# Shaping a minibinder against the cysteine protease YraA

Target, YraA: MAELSGKKILVLVTNQGVEQDELKVPLEKLRADGAEVTVAAPETGEVKSLVGDWDRGETFPVDQTISSVNESEYDLLLLPGGTLNADALRLDQDAQKTAKAFASSGRPVAALCHGPWLLVETGLVDGKTLTSYPSVKTDIVNAGGNWVDQEVKVCPAKEWTLITSRNPGDLDAFVGAIEEQLTA

Starting binder, 64 residues: LYYYYDDTPEGLRAYQAQLVAALEEEFRRLGPAAGSERERVRRINEVTNPVDAEIAEAIERERQ

Here is the predicted structure of the unmutated complex.
């Protein structure tokens, strides 16, 4: 069904704190579809994941540092959650520039759970409709976004597509929306 | 089903919530016949996206 050969996906995370399955599931599924998926973090080495923000999860290799990425080569930006990950990532200047570049060029962004915090920080949620982990709702609303409680929201407003979901229970639908976006 | 519709962000959100609730009830009633998870997600977004555009316009009007 999904055939993503030739598609390039950029994942931004910090080196620790991403929710394991929010990185693992999209990474495995989209690579199995034939996409080139690059995991970028502030430092080289590994990404140390957590499960439920508490238990140690798997580690994942860092493919590139965020500062060294040429973001223009990528078709979709993917922002997994995890509270510690998203809290730190929203302060990363290169991550902020990357999110802004995707939005301004009209390339899609997919974010789930706490991942939208980067979009709050950059002002990109203004005029968008999106979901998230529920605790991010007030931040989104205060930043000008329209928050909804939906398994997946695909928002085309402002000439760039934002795909969002709430938590790991939404991952199948979330990845499906990414696949549909990249094969349309 | 327009009986709480108005042109404010709050009114439009309430109207949209009614549309989503109606569609989700249809999915529950039809079970597997409602389609795959991917198709149901697509249908929710097709119904809600036009209202999202109205909400964005309403938010912009309130900024003036």
């Amino acid at each position: 069904m999904a055939e993503l050969s030739g598609k390039k996906i950029l994942v931004l995370v910090t080196n620790q704190g991403v929710e394991q399955d929010e990185l693992k599931v999209p990474l495995e599924k989209l690579r199995a579809d034939g996409a080139e998926v690059t995991v970028a973090a502030p430092e080289t080495g590994e990404v140390k994941s957590l499960v439920g923000d508490w238990d140690r999860g798997e580690t994942f290799p860092v493919d590139q540092t965020i500062s060294s990425v040429n973001e223009s080569e990528y078709d979709l930006l993917l922002l997994p959650g995890g509270t510690l990950n998203a809290d730190a990532l929203r302060l990363d200047q290169d991550a902020q520039k990357t999110a802004k570049a995707f939005a301004s060029s009209g390339r899609p962004v997919a974010a789930l759970c706490h991942g939208p915090w980067l979009l709050v920080e950059t002002g990109l949620v203004d005029g968008k409709t999106l979901t998230s982990y529920p605790s991010v709702k007030t931040d989104i609303v205060n930043a000008g976004g329209n928050w909804v409680d939906q398994e997946v929201k695909v928002c085309p407003a402002k000439e760039w597509t934002l795909i969002t979901s709430r938590n790991p229970g939404d991952l199948d639908a979330f990845v499906g929306a990414i696949e549909e976006q990249l094969t349309a | 089903l327009y009986y709480y519709y108005d042109d404010t962000p709050e009114g439009l959100r309430a109207y949209q919530a009614q549309l989503v609730a109606a569609l989700e009830e249809e999915f529950r009633r039809l079970g597997p016949a409602a389609g795959s998870e991917r198709e149901r997600v697509r249908r929710i977004n097709e119904v809600t996206n036009p209202v999202d555009a109205e909400i964005a316009e309403a938010i912009e009007r309130e900024r003036q």

The site spans target strands around Thr129, Asn146 and Lys153–Val154, neighbouring loops, and an acidic helical patch including Asp172, Glu179 and Glu180. The binder meets it mainly through helix 2, with helix 1 alongside. Below, residues numbered up to 64 are the binder's, and higher numbers are the target's.

Every structure and change in binding here is a computed prediction, not a measurement. Each variant is compared with its parent, the best design so far.

## Thr48Asn

Problem: Should Thr48Asn go into affinity maturation?

Solution: No; it is predicted to undermine binding. Thr48, on helix 2, hydrogen-bonds to the target's Lys153. Asparagine is also polar but has a different reach and shape, which may spoil that fit. The variant cannot be placed reliably on the target, and the parent stays.

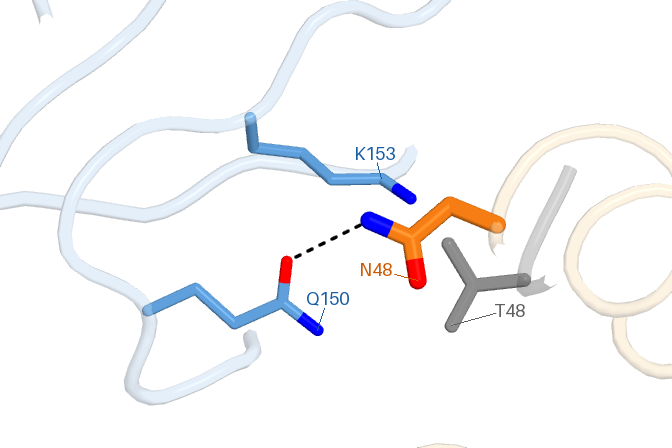
Thr48Asn near Gln150 and Lys153, with the old side chain gray, the new one orange and target residues blue. Dashes in these pictures mark polar contacts in a single prediction; the text goes by what most predictions agree on, which may be fewer bonds.

## Gln16His

Problem: Is there any binding benefit from Gln16His?

Solution: Yes, a predicted benefit. Gln16, on helix 1, only grazes Val148. Histidine rests against that valine and hydrogen-bonds to Gln150, while Asn45 gains a bond to Lys153. A flat ring with polar nitrogens plausibly suits this partly greasy, partly polar spot. His16 is carried forward.

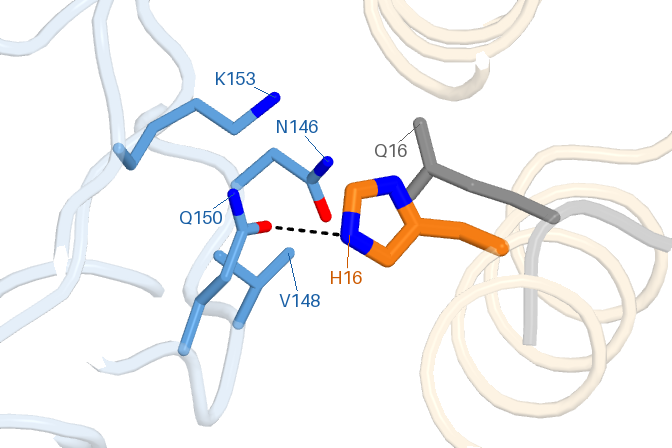
Gln16His with the target's Asn146, Val148, Gln150 and Lys153.

## Arg42Gly and Asp52Asn

Problem: Can the variant with Arg42Gly and Asp52Asn out-bind the parent?

Solution: No, it is predicted to fall far short. In the parent, Arg42 forms a salt bridge with Glu180, and Asp52 forms one with Lys153 while touching Thr129. Both helix 2 charges disappear, and no dependable binding arrangement emerges. Either loss could be responsible, as could glycine loosening the helix. Neither replacement is kept.

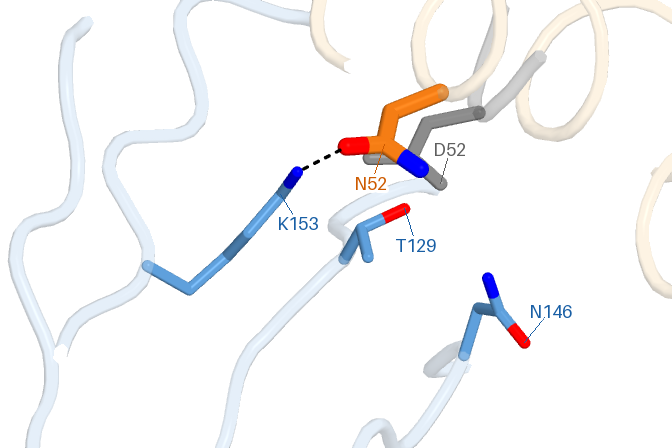
Asp52Asn with the target's Thr129, Asn146 and Lys153.

## Glu37Asn and Asn45Asp

Problem: What do Glu37Asn and Asn45Asp do to affinity?

Solution: They lower predicted affinity sharply. Glu37 touches Ala173 and sits near the like-charged Glu151. Asn45, midway along helix 2, hydrogen-bonds to Gln150, Lys153 and the backbone of Val152 and Val154. Aspartate lacks asparagine's hydrogen-bond donor, which may explain why the variant's placement becomes uncertain, but the two effects cannot be separated. The parent stands.

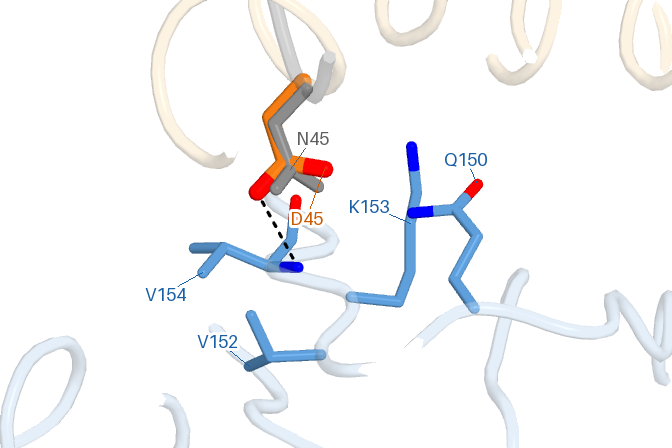
Asn45Asp with the target's Gln150, Val152, Lys153 and Val154.

## Ala17Gln and Ile59Arg

Problem: How do Ala17Gln and Ile59Arg change binding?

Solution: Together they boost it, as modelled. Neither original residue keeps a lasting contact. Gln17, on helix 1, now reaches Asp149. Arg59, late in helix 2, lies against Gly144 and hydrogen-bonds to Asn146 and the Val141 backbone. This added reach apparently outweighs the bonds lost from Arg13 to Asn146 and from Asn49 to Val154. Both are kept, with the credit undivided.

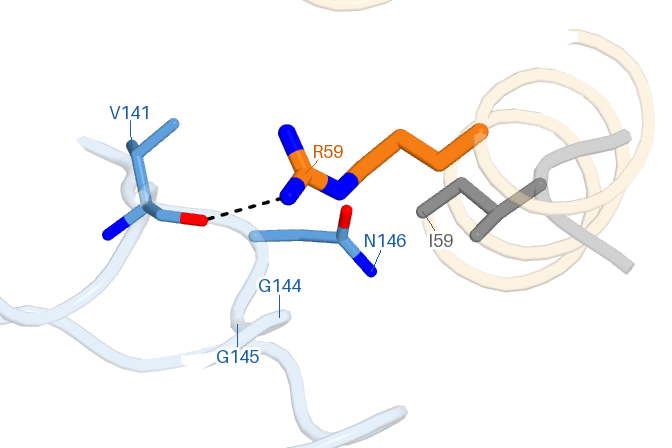
Ile59Arg with the target's Val141, Gly144, Gly145 and Asn146.

## Asn45Gln

Problem: Is the Asn45Gln variant predicted to be the better binder?

Solution: No, it is predicted to be far worse. Glutamine keeps the amide but extends it by one carbon, and the variant finds no convincing position. Asn45's bonds to the Val152 and Val154 backbone probably demand an exact length, since a strand's backbone has little freedom to adjust. Asn45 stays.

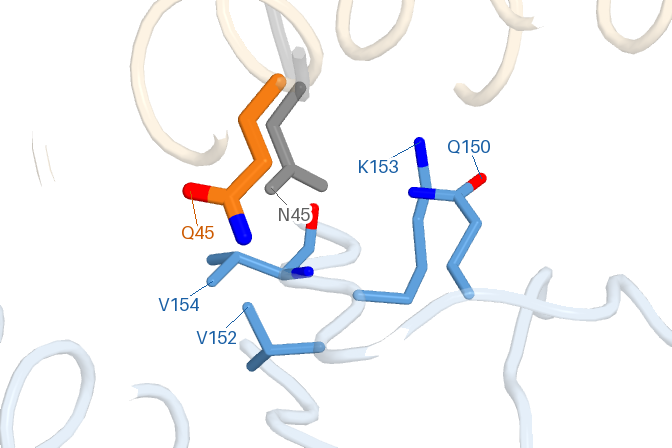
Asn45Gln with the target's Gln150, Val152, Lys153 and Val154.

## Asn49Gln and Arg63Met

Problem: Should Asn49Gln and Arg63Met go into affinity maturation?

Solution: No; the pair is expected to weaken binding. Position 49 trades a hydrogen bond to Lys153 for one to the Val154 backbone and a contact with Pro156. At the end of helix 2, Arg63's salt bridge with Asp126 vanishes, and uncharged methionine finds no regular partner. That loss is a plausible but unproven cause. Both are dropped.

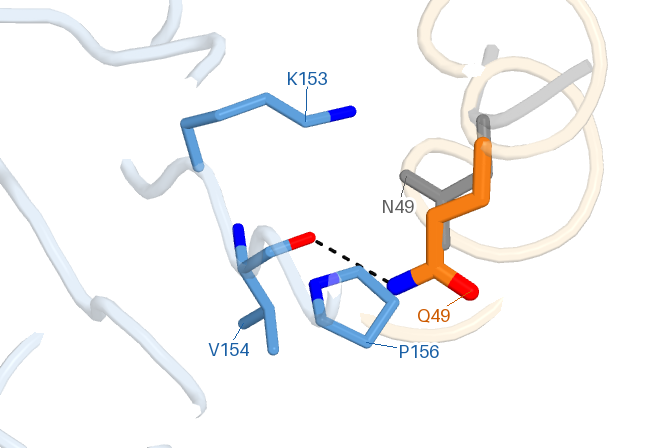
Asn49Gln with the target's Lys153, Val154 and Pro156.

## Arg13Leu

Problem: Does Arg13Leu bring any binding benefit?

Solution: Yes, the prediction shows one. Arg13, on helix 1, now merely brushes Trp147, and leucine brushes Trp147 and Val148. Elsewhere, Gln17 settles against Val148 and Asn49 against Pro156, while Arg59 loses its Val141 bond. A nonpolar side chain may suit these neighbours, though such faint contacts hardly explain the gain. Leu13 is carried forward.

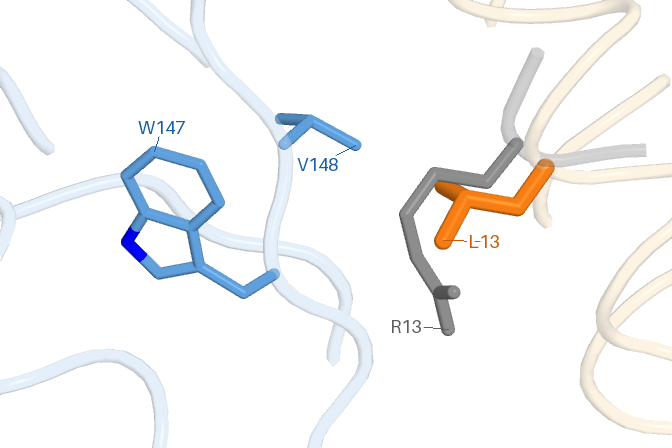
Arg13Leu with the target's Trp147 and Val148.

## Glu37Arg

Problem: Can the Glu37Arg variant out-bind the parent?

Solution: No, it is predicted to roughly tie. Glu37, on helix 2, sits close to the acidic Glu151 and Asp172. Arginine replaces that repulsion with a salt bridge to Asp172 and still touches Ala173. The charges look better matched, so the contacts leave the tie unexplained. The parent is retained.

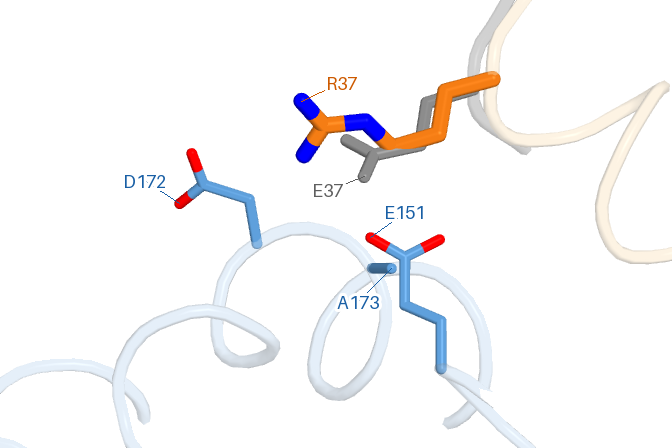
Glu37Arg with the target's Glu151, Asp172 and Ala173.

## Asn45Ile and Arg59Leu

Problem: What happens to affinity with Asn45Ile and Arg59Leu?

Solution: Predicted affinity falls steeply. Isoleucine's side chain cannot make Asn45's hydrogen bonds along the target strand, and leucine cannot make Arg59's bond to Asn146. The modelled complex becomes unreliable. Asn45Gln makes position 45 the natural suspect, though this pair cannot prove it. Neither is kept.

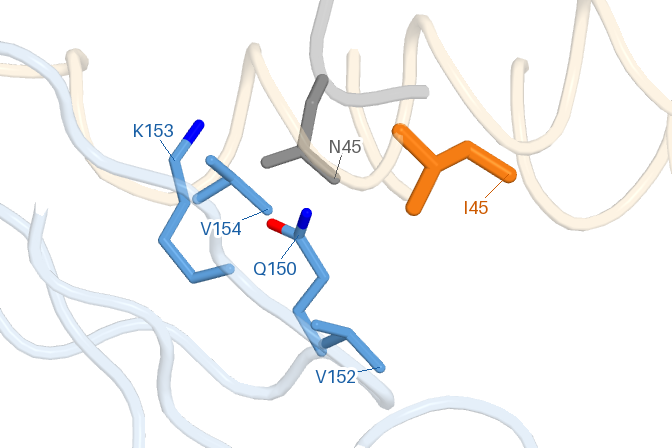
Asn45Ile, laid onto the earlier design's pose, with the target's Gln150, Val152, Lys153 and Val154.

## His16Arg

Problem: How does His16Arg change binding?

Solution: It erodes predicted binding. Arginine preserves histidine's contacts with Val148 and Gln150 but brings a positive charge near Lys153. Neighbouring Gln17 also loses its Val148 contact and a bond to the Asp149 backbone. Repulsion and extra length may both count against it. His16 stays.

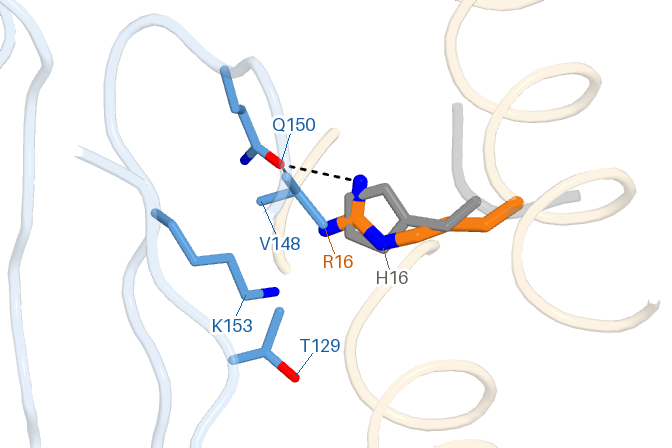
His16Arg with the target's Thr129, Val148, Gln150 and Lys153.

## Asn49Gly

Problem: Is the Asn49Gly variant predicted to be the better binder?

Solution: Yes, it is predicted to be better. Asn49 hydrogen-bonds to Lys153 and leans on Pro156, whereas glycine only skims the proline. His16 switches from Val148 and Gln150 to a bond with Lys153, and Gln17 loses its Asp149 bond. Leu13 reaches Asn146, and Arg38 reaches Gly176. Removing the side chain perhaps lets both helices seat differently. Gly49 is carried forward.

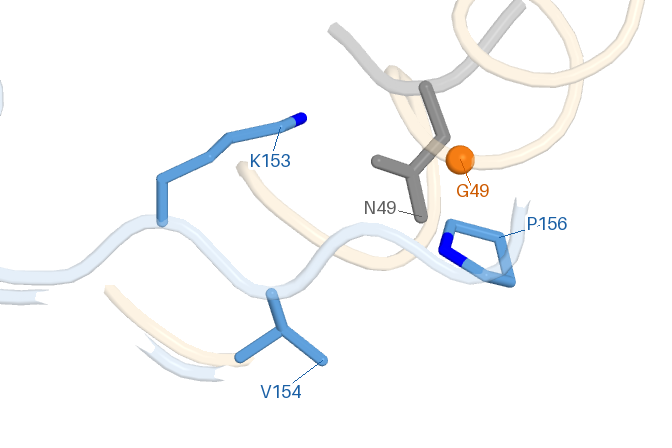
Asn49Gly with the target's Lys153, Val154 and Pro156.

## Gly49Asn and Arg59Leu

Problem: Should Gly49Asn and Arg59Leu go into affinity maturation?

Solution: No; they seem to undermine binding in the model. Asn49 bonds to Lys153 and the Val154 backbone, but His16 returns to Val148 and Gln150, and the Leu13–Asn146 and Asp52–Thr129 contacts go. Leu59 gives up arginine's hold on Gly144 and gains nothing. Restoring Asn49 already undoes the previous gain, so leucine's share is unclear. The parent stands.

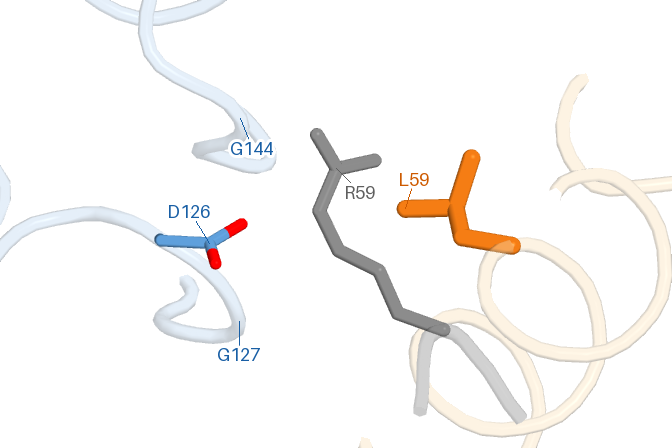
Arg59Leu with the target's Asp126, Gly127 and Gly144.

## Asn45Val

Problem: Is there any binding benefit from Asn45Val?

Solution: None; it is a severe predicted liability. Valine's side chain cannot hydrogen-bond to the Val152 and Val154 backbone, and no trustworthy placement results. With aspartate, glutamine and isoleucine also appearing in much poorer variants, this position seems to need both the amide and its short reach. Asn45 stays.

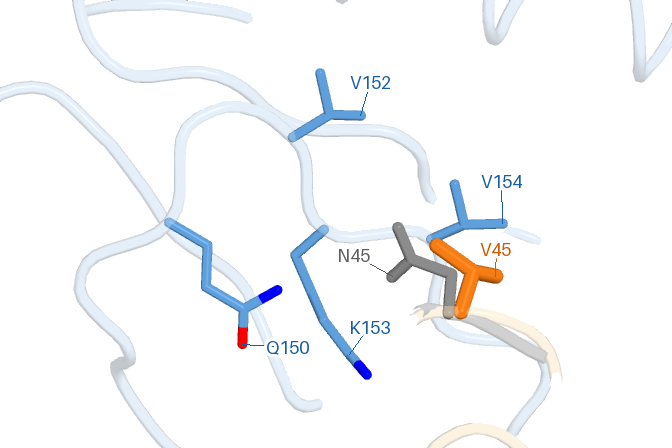
Asn45Val, laid onto the earlier design's pose, with the target's Gln150, Val152, Lys153 and Val154.

## Glu37Arg and Ala53Leu

Problem: Can the variant with Glu37Arg and Ala53Leu out-bind the parent?

Solution: Yes, by prediction it can. Arg37 turns repulsion from Glu151 into a salt bridge and bonds to the Gly169 backbone. Farther along helix 2, Ala53 scarcely reaches Ala157, whereas leucine covers both Pro156 and Ala157. Arg38 gains a bond to the Asp172 backbone, although Ala56 leaves Gly127 and Arg63 nears the like-charged Lys158. The earlier tie for Glu37Arg hints that leucine's nonpolar contact matters, but that was a different parent. Both are kept.

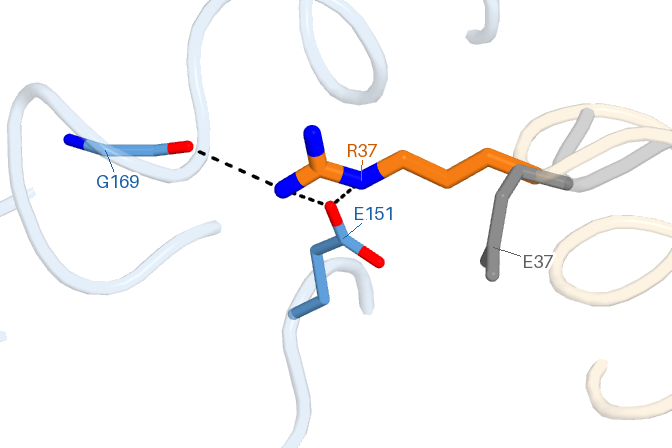
Glu37Arg with the target's Glu151 and Gly169.

## Gln17Lys

Problem: What does Gln17Lys do to affinity?

Solution: It leaves predicted affinity about unchanged. Glutamine and lysine both lie against Val148, probably through their carbon chains, and the new charge finds no partner. Gln17 stays.

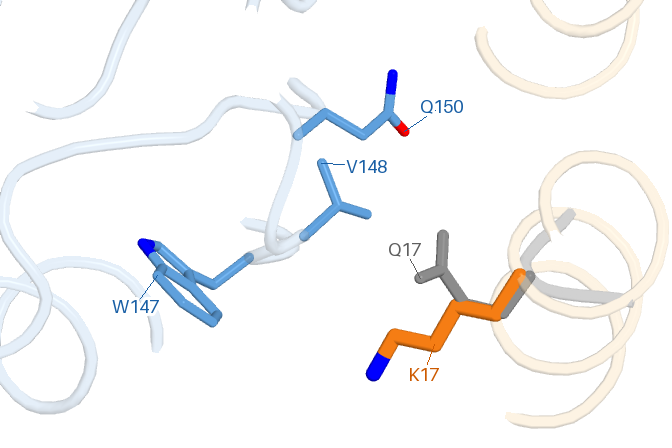
Gln17Lys with the target's Trp147, Val148 and Gln150.

## The resulting design

The best design overall carries Arg13Leu, Gln16His, Ala17Gln, Glu37Arg, Asn49Gly, Ala53Leu and Ile59Arg. It is predicted to bind far better than the starting design, with a confidently modelled interface.

Final binder: LYYYYDDTPEGLLAYHQQLVAALEEEFRRLGPAAGSRRERVRRINEVTGPVDLEIAEARERERQ

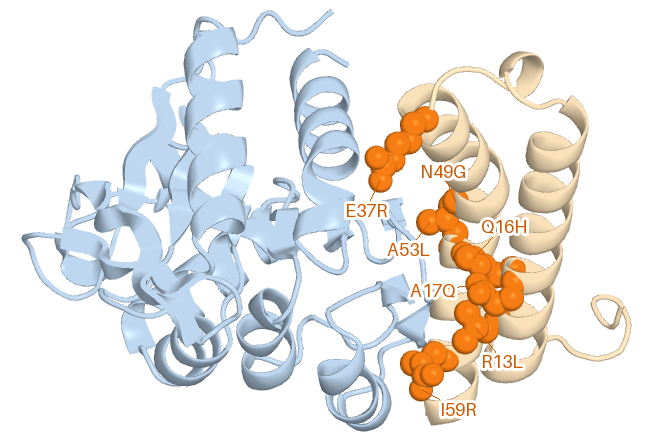
The final complex, with the target pale blue, the binder pale orange and side chains that differ from the start as orange spheres.

## What YraA wants from a binder

Above all, the predictions favor asparagine at position 45, bonded to the backbone of the target's Val152 and Val154. Around Lys153 they favor neutral or acidic partners: His16, Thr48 and Asp52. Glycine is preferred to asparagine at nearby position 49.

Toward the edges, the favored design matches target acids with arginines: Arg37 with Glu151, Arg38 with Asp172 and Glu179, Arg42 with Glu180, and Arg63 with Asp126. Arg59 adds hydrogen bonds to Gly144 and Asn146. Nonpolar contact comes from Val41 on Val152, Leu53 on Pro156 and Ala157, and Leu13 beside Asn146, while position 17 accepts glutamine or lysine against Val148. Many of these roles rest on contacts or paired replacements alone, so they are less certain.

The predictions argue against replacing Asn45, swapping Thr48 for asparagine, placing arginine at position 16 beside Lys153, or stripping the charges from Arg42 and Asp52 together.